Engineer: The target is the DNA repair protein RecN from Pasteurellaceae, possibly just one domain of it, and the design is a 73-residue minibinder.

Target sequence: MLTQLTINNFAIVRHLILELNEGMSVITGETGAGKSIAIDALGLCLGYRSESGMIRNGSDKADISATFTMQPHSPAYLWLQEHELLDEDNPQECILRRMINIDGRSKAFVNNRSLPVSQLRELGQYLIHLNGQHAPQLLLKKRIST

Starting design: QTALEKAFKEAKKELAKYNNSYIAKFKDDSFLAIIFNKKGELEGYKFEEDDDGKVKVTHYIFNPDTGKAEKVQ

A model of the two together, with the target as the first chain:
């Protein structure tokens, strides 16, 4: 379950924290008006394509983090356990981090440990595992047509 | 309550039925629904109030080939 997204120096955003809990979210920091910046940032933490053009003007790097909670024995939990990446103090919490440098290189981290972006992407798929219908899309599509 | 407040309550109720959906509320009471869809794709719906007090909804789908969320329609 995604619980937090932290965005630093990304697109027009200097600093933004999204708290994503069941039925409640509290936003702090600057808000990027009219843009889907949170969705772009989340995609980056899931190990997708990055570019140095995504960095905020005047900054030399962007830094994005996404925090998930997991059930014990979930596929993501078992993956982290197998790779010795479980957090010692909070083993049911997983922090994905992506940094983009101005030179075009990016770095990926899980629980403060460096790893290849392809492994970040693999873990990300376990964290977003789907088990339901897509009824929310129908409701939200009706909102668009008005 | 405003149209945006009604939309937020409705979206929250609908999304609570699914474990792959999230809501982020901003200081201006606009909100973003974040959805991992059936194909494993990342979608977003931003709800904000227009000048007439009606709800404006912008739908995004994340494009993994470009690394950017793209407006739908």
């Amino acid at each position: 379950m995604l619980t937090q997204l932290t965005i630093n120096n990304f697109a027009i955003v200097r600093h933004l924290i999204l708290e994503l809990n069941e039925g409640m979210s509290v936003i702090t920091g600057e808000t990027g008006a009219g843009k889907s910046i949170a969705i772009d940032a989340l995609g980056l933490c899931l190990g997708y394509r990055s570019e140095s053009g995504m960095i905020r003007n005047g900054s030399d790097k962007a830094d994005i983090s996404a925090t998930f909670t997991m059930q014990p024995h979930s596929p993501a939990y078992l993956w982290l356990q197998e790779h010795e990446l479980l957090d010692e103090d909070n083993p049911q919490e997983c922090i994905l981090r992506r940094m983009i440098n101005i030179d075009g290189r990016s770095k990926a981290f899980v629980n403060n440990r460096s790893l290849p972006v392809s492994q970040l992407r693999e873990l990300g798929q376990y964290l977003i595992h789907l088990n339901g219908q897509h009824a929310p899309q129908l409701l939200l599509k009706k909102r668009i047509s008005t | 309550q405003t149209a945006l407040e009604k939309a937020f309550k409705e979206a929250k109720k609908e999304l609570a039925k699914y474990n792959n959906s999230y809501i982020a509320k901003f200081k201006d009471d606009s909100f973003l629904a974040i959805i991992f869809n059936k194909k494993g794709e990342l979608e977003g719906y931003k709800f904000e109030e227009d000048d007439d007090g009606k709800v404006k909804v912008t739908h995004y789908i994340f494009n993994p080939d470009t690394g950017k969320a793209e407006k739908v329609q």

What does the site look like?

Analyst: It spans helices, strands and loops, mixing leucine and isoleucine patches with polar and charged groups. The binder meets it with strands, loops and a helix. Every structure and change in binding we discuss is a computational prediction rather than an observation.

Engineer: Each round starts from the baseline, the best design so far. How does F26M with A69S look for binding?

Analyst: Promising: predicted binding improves, and both replacements enter the baseline. On the binder's fifth strand, Ser69 keeps alanine's contacts with target Ile39 and Asp40, while adding hydrogen bonds to Asp40 and the Ser36 backbone. On the first strand, Met26 still rests against target Leu18 but trades Ile27 for Val26. A hydroxyl among polar partners is a plausible benefit, though the pairing prevents crediting either edit.

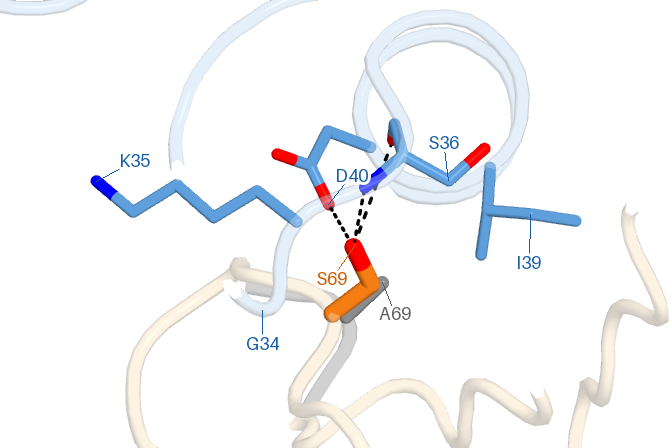
A69S is shown with the old side chain gray, the new one orange, and target residues including Ser36, Ile39 and Asp40 blue. These views use one predicted model apiece and draw its polar contacts as dashes; the discussion ignores those that don't recur across predictions.

Engineer: Before I order L32G with V57I, does the pair hurt binding?

Analyst: Yes, predicted binding suffers badly, so the baseline stays. Binder Leu32, on the second strand, only grazes target Glu30, Ser36 and Ala38, and Val57, on the fourth, has no consistent target contact. The variant has no reliable placement, which those sparse contacts don't explain. Flexible glycine may destabilize the strand.

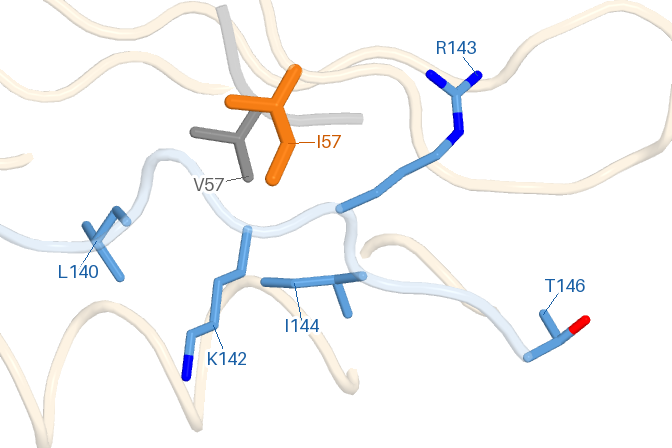
V57I is shown with target Leu140, Arg143 and Ile144.

Engineer: Does Y22S with I23H weaken or strengthen binding?

Analyst: It weakens predicted binding, and neither is kept. On the binder's first strand, Tyr22 lies against target Met1, Leu2, Leu20 and Asn21. Serine preserves the hydrogen bond to the Leu2 backbone and adds one to Asn21, but gives up packing against Met1 and Leu2. Binder His23 keeps the backbone pairing with target Asn21 and adds contact there, while the whole binder shifts. The polar gains apparently fail to replace the lost hydrophobic surface.

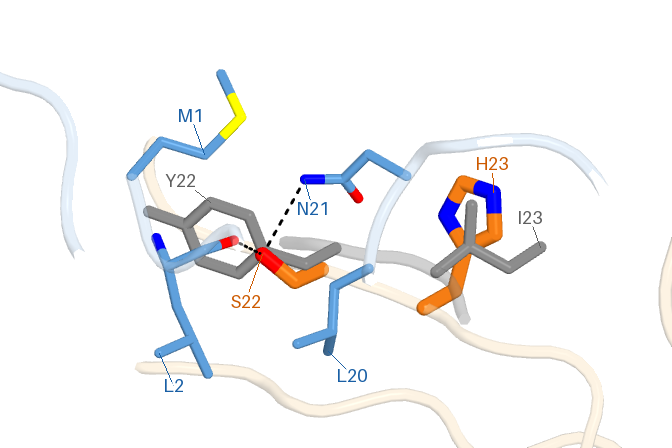
Y22S and I23H appear with target Met1, Leu2, Leu20 and Asn21.

Engineer: Is N19P with K71E bad news for binding?

Analyst: No, it's good news: computed binding improves, and both join the baseline. Binder Asn19, in a loop, hydrogen-bonds to the backbone of target Gln133, which proline merely brushes. On the fifth strand, Glu71 pairs with the target's Gly34 backbone just as lysine does. Elsewhere, binder Lys25 gains a backbone hydrogen bond to target Ser25. Proline may steady the loop, but the contacts offer no clear explanation.

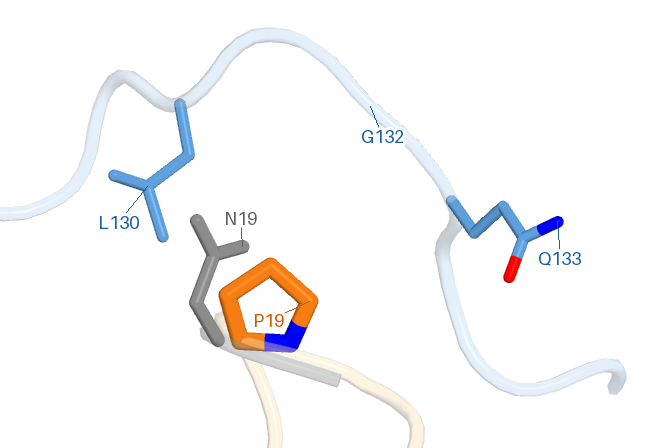
N19P is shown with target Leu130, Gly132 and Gln133.

Engineer: How does L42F with Y45E look?

Analyst: Poor; modelled binding deteriorates, and the baseline stands. Both sit on the binder's third strand. Phe42 retains leucine's contacts with Ile39 and the target's own Leu42, and also reaches target Leu46. Binder Tyr45 lies against target Gln137, Leu140 and Lys141, whereas glutamate touches Leu138 and hydrogen-bonds to the Leu140 backbone. Losing the tyrosine ring could be costly, as could the extra bulk of phenylalanine.

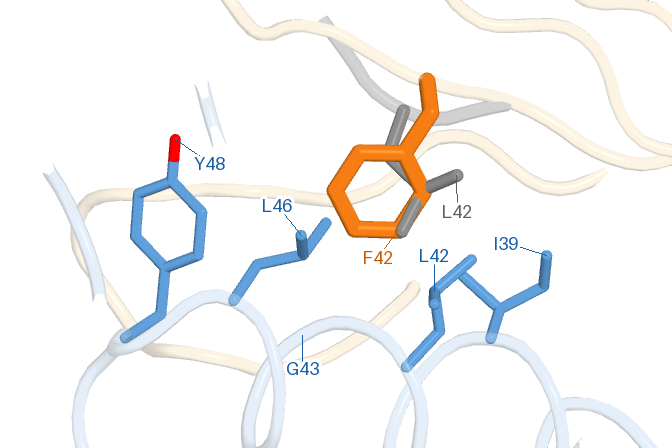
The binder's L42F appears with target Ile39, Leu42, Leu46 and Tyr48.

Engineer: Before L42F goes on the order sheet with Y18H instead, does that combination hurt?

Analyst: Yes, expected binding suffers severely, so both are dropped. Binder Phe42 again reaches target Leu46. In a binder loop, Tyr18 covers target Gln133, His134, Ala135 and Pro136, but the smaller histidine meets only His134 and Pro136. The steeper decline than in the previous round suggests that this coverage matters, although Y18H is not tested alone.

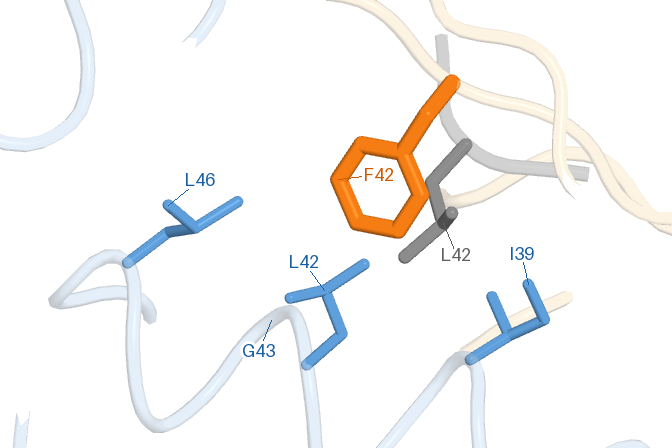
The binder's L42F is shown with target Ile39, Leu42, Gly43 and Leu46.

Engineer: Do N20F and L32W weaken or strengthen binding?

Analyst: They greatly weaken predicted binding, leaving the baseline unchanged. The binder's loop residue Asn20 hydrogen-bonds to target His134, while binder Leu32 skims target Ser36 and Ala38. Phenylalanine cannot supply that side-chain bond, and both replacements need more room. These remain possible causes, since the variant has no dependable bound arrangement.

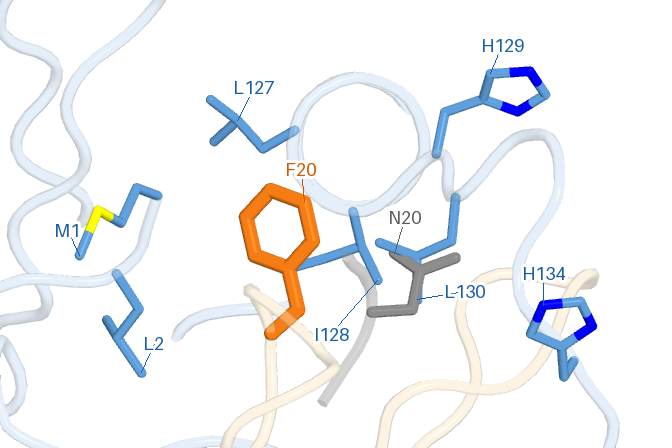
N20F appears with target Ile128, His129, Leu130 and His134.

Engineer: Would Y60T with K68H be bad news?

Analyst: Yes, very bad news for predicted binding; neither carries forward. Tyr60, on the binder's fourth strand, lies along target Gly34, Lys35 and Ser36, while threonine scarcely reaches Ser36. On the fifth strand, His68 keeps contact with target Met54 but exchanges lysine's salt bridge to Glu51 for a hydrogen bond. Shorter reach and weaker charge attraction may both contribute.

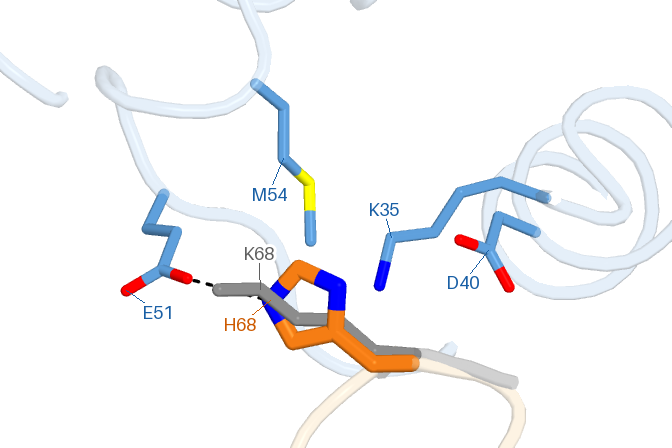
K68H is shown with target Lys35, Asp40, Glu51 and Met54.

Engineer: How do P19I and K38R look for binding?

Analyst: Very poor; computed binding deteriorates sharply, and the baseline holds. Both are binder loop positions, with Pro19 lightly touching target Gln133 and Lys38 resting against target His134. The variant cannot be placed with confidence. Arginine preserves the charge, so its broader tip or the loss of proline's rigidity might matter, but the cause is unresolved.

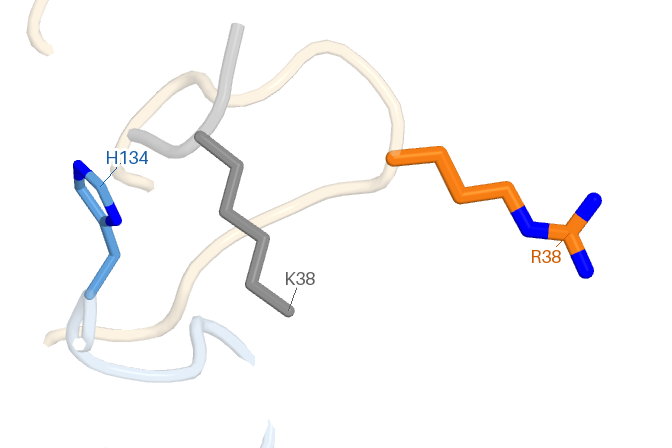
K38R appears with target His134, with the variant laid onto the earlier design's pose.

Engineer: Before I order F36L with K68E, does binding suffer?

Analyst: Yes, heavily in the prediction, so both are set aside. Phe36, on the binder's second strand, nestles against target Leu46 and Ile128, and leucine may fill that space less fully. Binder Glu68 would put a negative charge where lysine pairs with target Glu51. No trustworthy complex emerges to distinguish poor filling from repulsion.

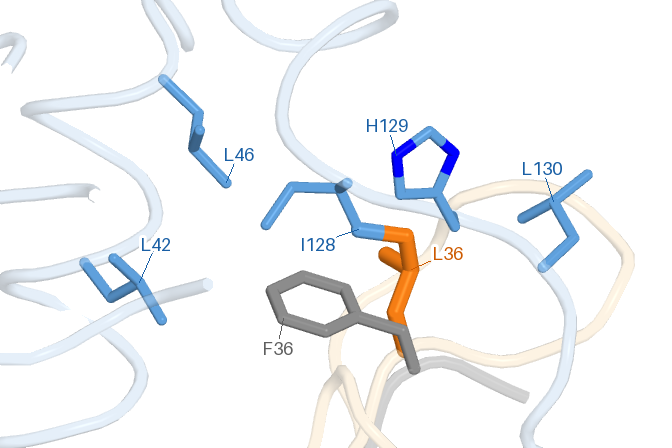
F36L is shown with target Leu42, Leu46 and Ile128.

Engineer: Does A24I with F36H weaken or strengthen binding?

Analyst: It weakens modelled binding by a wide margin, and the baseline remains. On the binder's first strand, Ile24 keeps alanine's contact with target Leu18 and adds Val26. Binder His36 retains target Ile128 but loses Leu46. The binder shifts, and its Tyr22 loses target Met1 and the hydrogen bond to Leu2. A polar ring may suit the hydrophobic patch poorly, or isoleucine may displace the strand.

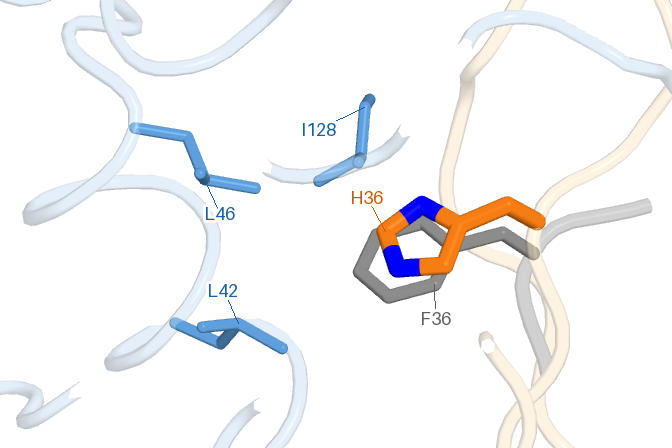
F36H appears with target Leu42, Leu46 and Ile128.

Engineer: Is I35Y with L42W bad news for the binder?

Analyst: Yes, predicted binding is far worse, and neither stays. Binder Ile35, on the second strand, just brushes target Ala135 and Leu140, while binder Leu42 fits against target Ile39 and Leu42. With the larger rings, the binder's placement is uncertain. Crowding at binder position 42 would fit the phenylalanine rounds too, though each includes another replacement.

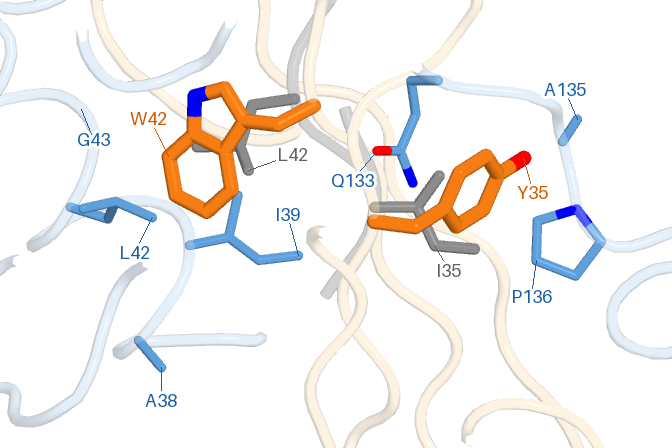
The binder's L42W and I35Y are shown with target Ile39, Leu42, Ala135 and Pro136.

Engineer: How does A11G with I34Q look?

Analyst: Very poor; expected binding falls steeply, so the baseline is retained. Ala11, in the binder's helix, touches target Ile144, and Ile34, on its second strand, meets target Ile39. The variant yields no reliable contacts to compare. Glycine can loosen a helix and glutamine brings polarity to a hydrophobic contact, so either could be responsible.

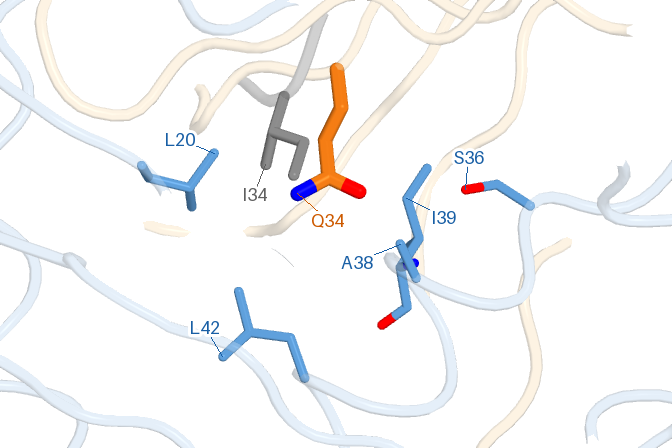
I34Q appears with target Ala38, Ile39 and Leu42.

Engineer: Before I put A7Y and S21T on the order sheet, do they hurt binding?

Analyst: Yes, predicted binding suffers greatly, and both are discarded. In the binder's helix, Ala7 grazes target Ile144, whereas tyrosine leans on Lys142. On the first strand, Thr21 lacks serine's faint contacts with target Asn21 and Ala135. The binder moves, losing its Ala11 contact with target Ile144 and its Glu14 salt bridge to target Arg143. Added bulk may disturb how it sits.

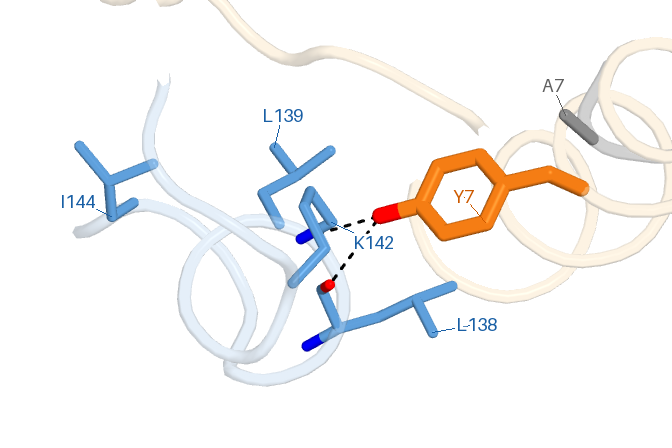
A7Y is shown with target Leu138, Leu139, Lys142 and Ile144.

Engineer: Do E10Y and F47L strengthen binding or weaken it?

Analyst: They weaken computed binding, so the baseline stays. Glu10, in the binder's helix, forms a salt bridge with target Arg143; tyrosine rests against Ile144 instead. On the binder's third strand, Phe47 sits against that same Ile144, which leucine hardly reaches. Binder Glu14 also loses its bridge to target Arg143. The new tyrosine contact seems insufficient to offset these losses.

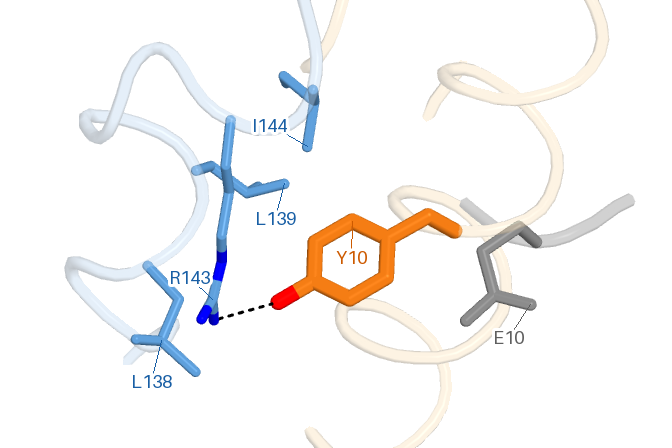
E10Y appears with target Arg143 and Ile144.

Engineer: Is L42N with Y45E bad news?

Analyst: Yes, very bad news for modelled binding, and neither is adopted. The pair removes binder Leu42 from target Ile39 and Leu42, and binder Tyr45 from the surface around target Leu140. No convincing bound position results. The decline exceeds that of Y45E with L42F, suggesting that binder position 42 tolerates a larger hydrophobic residue better than a polar one.

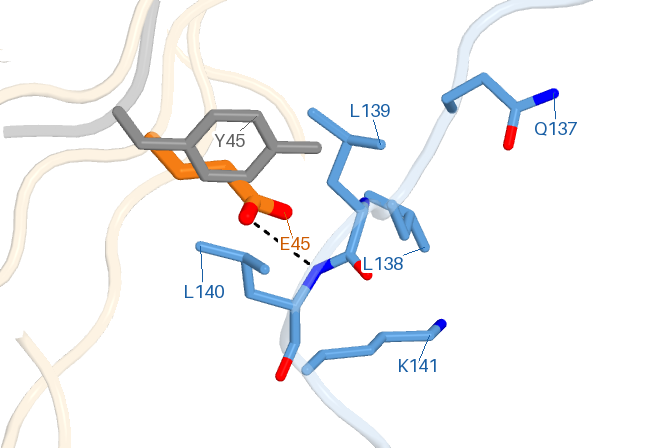
Y45E is shown with target Gln137, Leu138, Leu140 and Lys141.

Engineer: How does M26F with K46E look for binding?

Analyst: Promising: predicted binding improves, and both enter the baseline. On the binder's third strand, Lys46 only skims target Thr31, whereas glutamate forms a salt bridge with target Lys35 and hydrogen-bonds to its backbone. Binder Phe26 keeps methionine's contact with target Leu18 and trades Ile27 for Leu16, Ser25 and Lys35. Binder Ser30 and Leu32 also engage that lysine. Charge pairing plausibly helps, but neither edit is isolated, and swaps in both directions at position 26 accompany improvements.

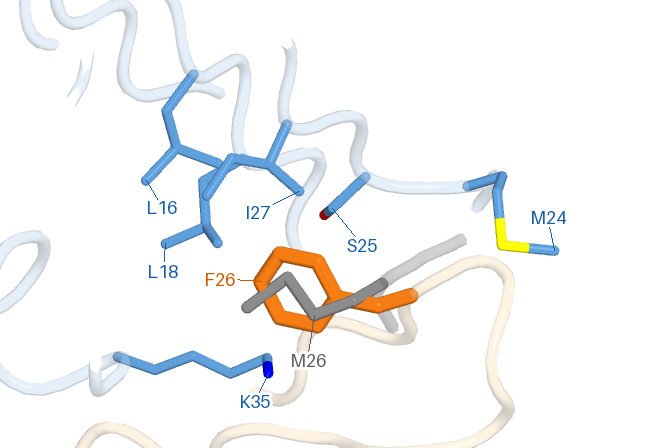
M26F appears with target Leu16, Leu18, Ser25 and Lys35.

Engineer: Before I order L32K with Y45W, does the pair hurt binding?

Analyst: Yes, predicted binding suffers severely, and the baseline stands. Binder Leu32 now lies against target Lys35, and binder Tyr45 against target Leu140. The variant has no credible placement. Lysine could repel Lys35, or tryptophan could fit poorly. Since glycine and tryptophan at binder position 32 also accompany large losses, leucine's shape may matter in itself.

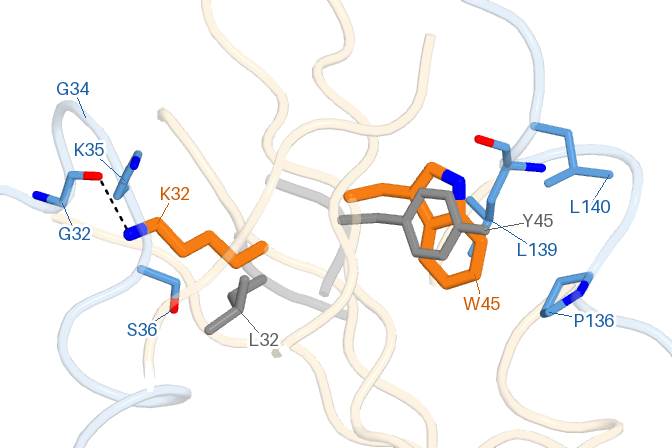
L32K and Y45W are shown with target Lys35, Ser36, Leu139 and Leu140.

Engineer: Which design comes out best overall?

Analyst: The one carrying N19P, K46E, A69S and K71E, with Phe26 restored. Its predicted binding is far better than the start's, and its interface is modelled with confidence.

Final design: QTALEKAFKEAKKELAKYPNSYIAKFKDDSFLAIIFNKKGELEGYEFEEDDDGKVKVTHYIFNPDTGKSEEVQ

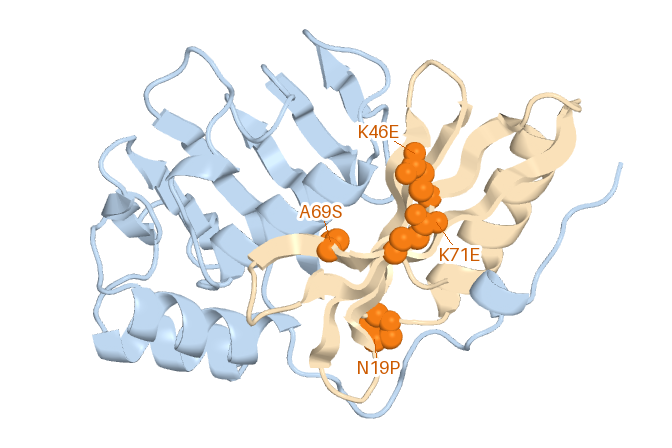
The whole final complex shows the target in pale blue and the binder in pale orange, with side chains that differ from the start as orange spheres.

Engineer: What does this target want from a binder?

Analyst: The predictions favor a broad, closely fitted hydrophobic face. That means binder Phe36 against target Leu42, Leu46 and Ile128, and medium-sized aliphatic residues at binder positions 34 and 42 against target Ile39. They also favor aromatic rings: binder Tyr18 by target Pro136, Tyr22 by the target's amino terminus, Tyr45 by target Leu140 and Tyr60 by target Ser36. Binder Phe62 covers target Ile39 and Tyr48, though no round tests it.

Around that face, the favored design pairs its first strand with the target backbone, offers Glu46 to target Lys35, and gives target Asp40 the small hydroxyl of Ser69. Because replacements come in pairs, individual preferences remain inferences. Overall, the predictions favor avoiding smaller or more polar substitutes for those rings, polar or oversized residues at binder position 42, glycine in the helix or strands, and changes that sacrifice salt bridges.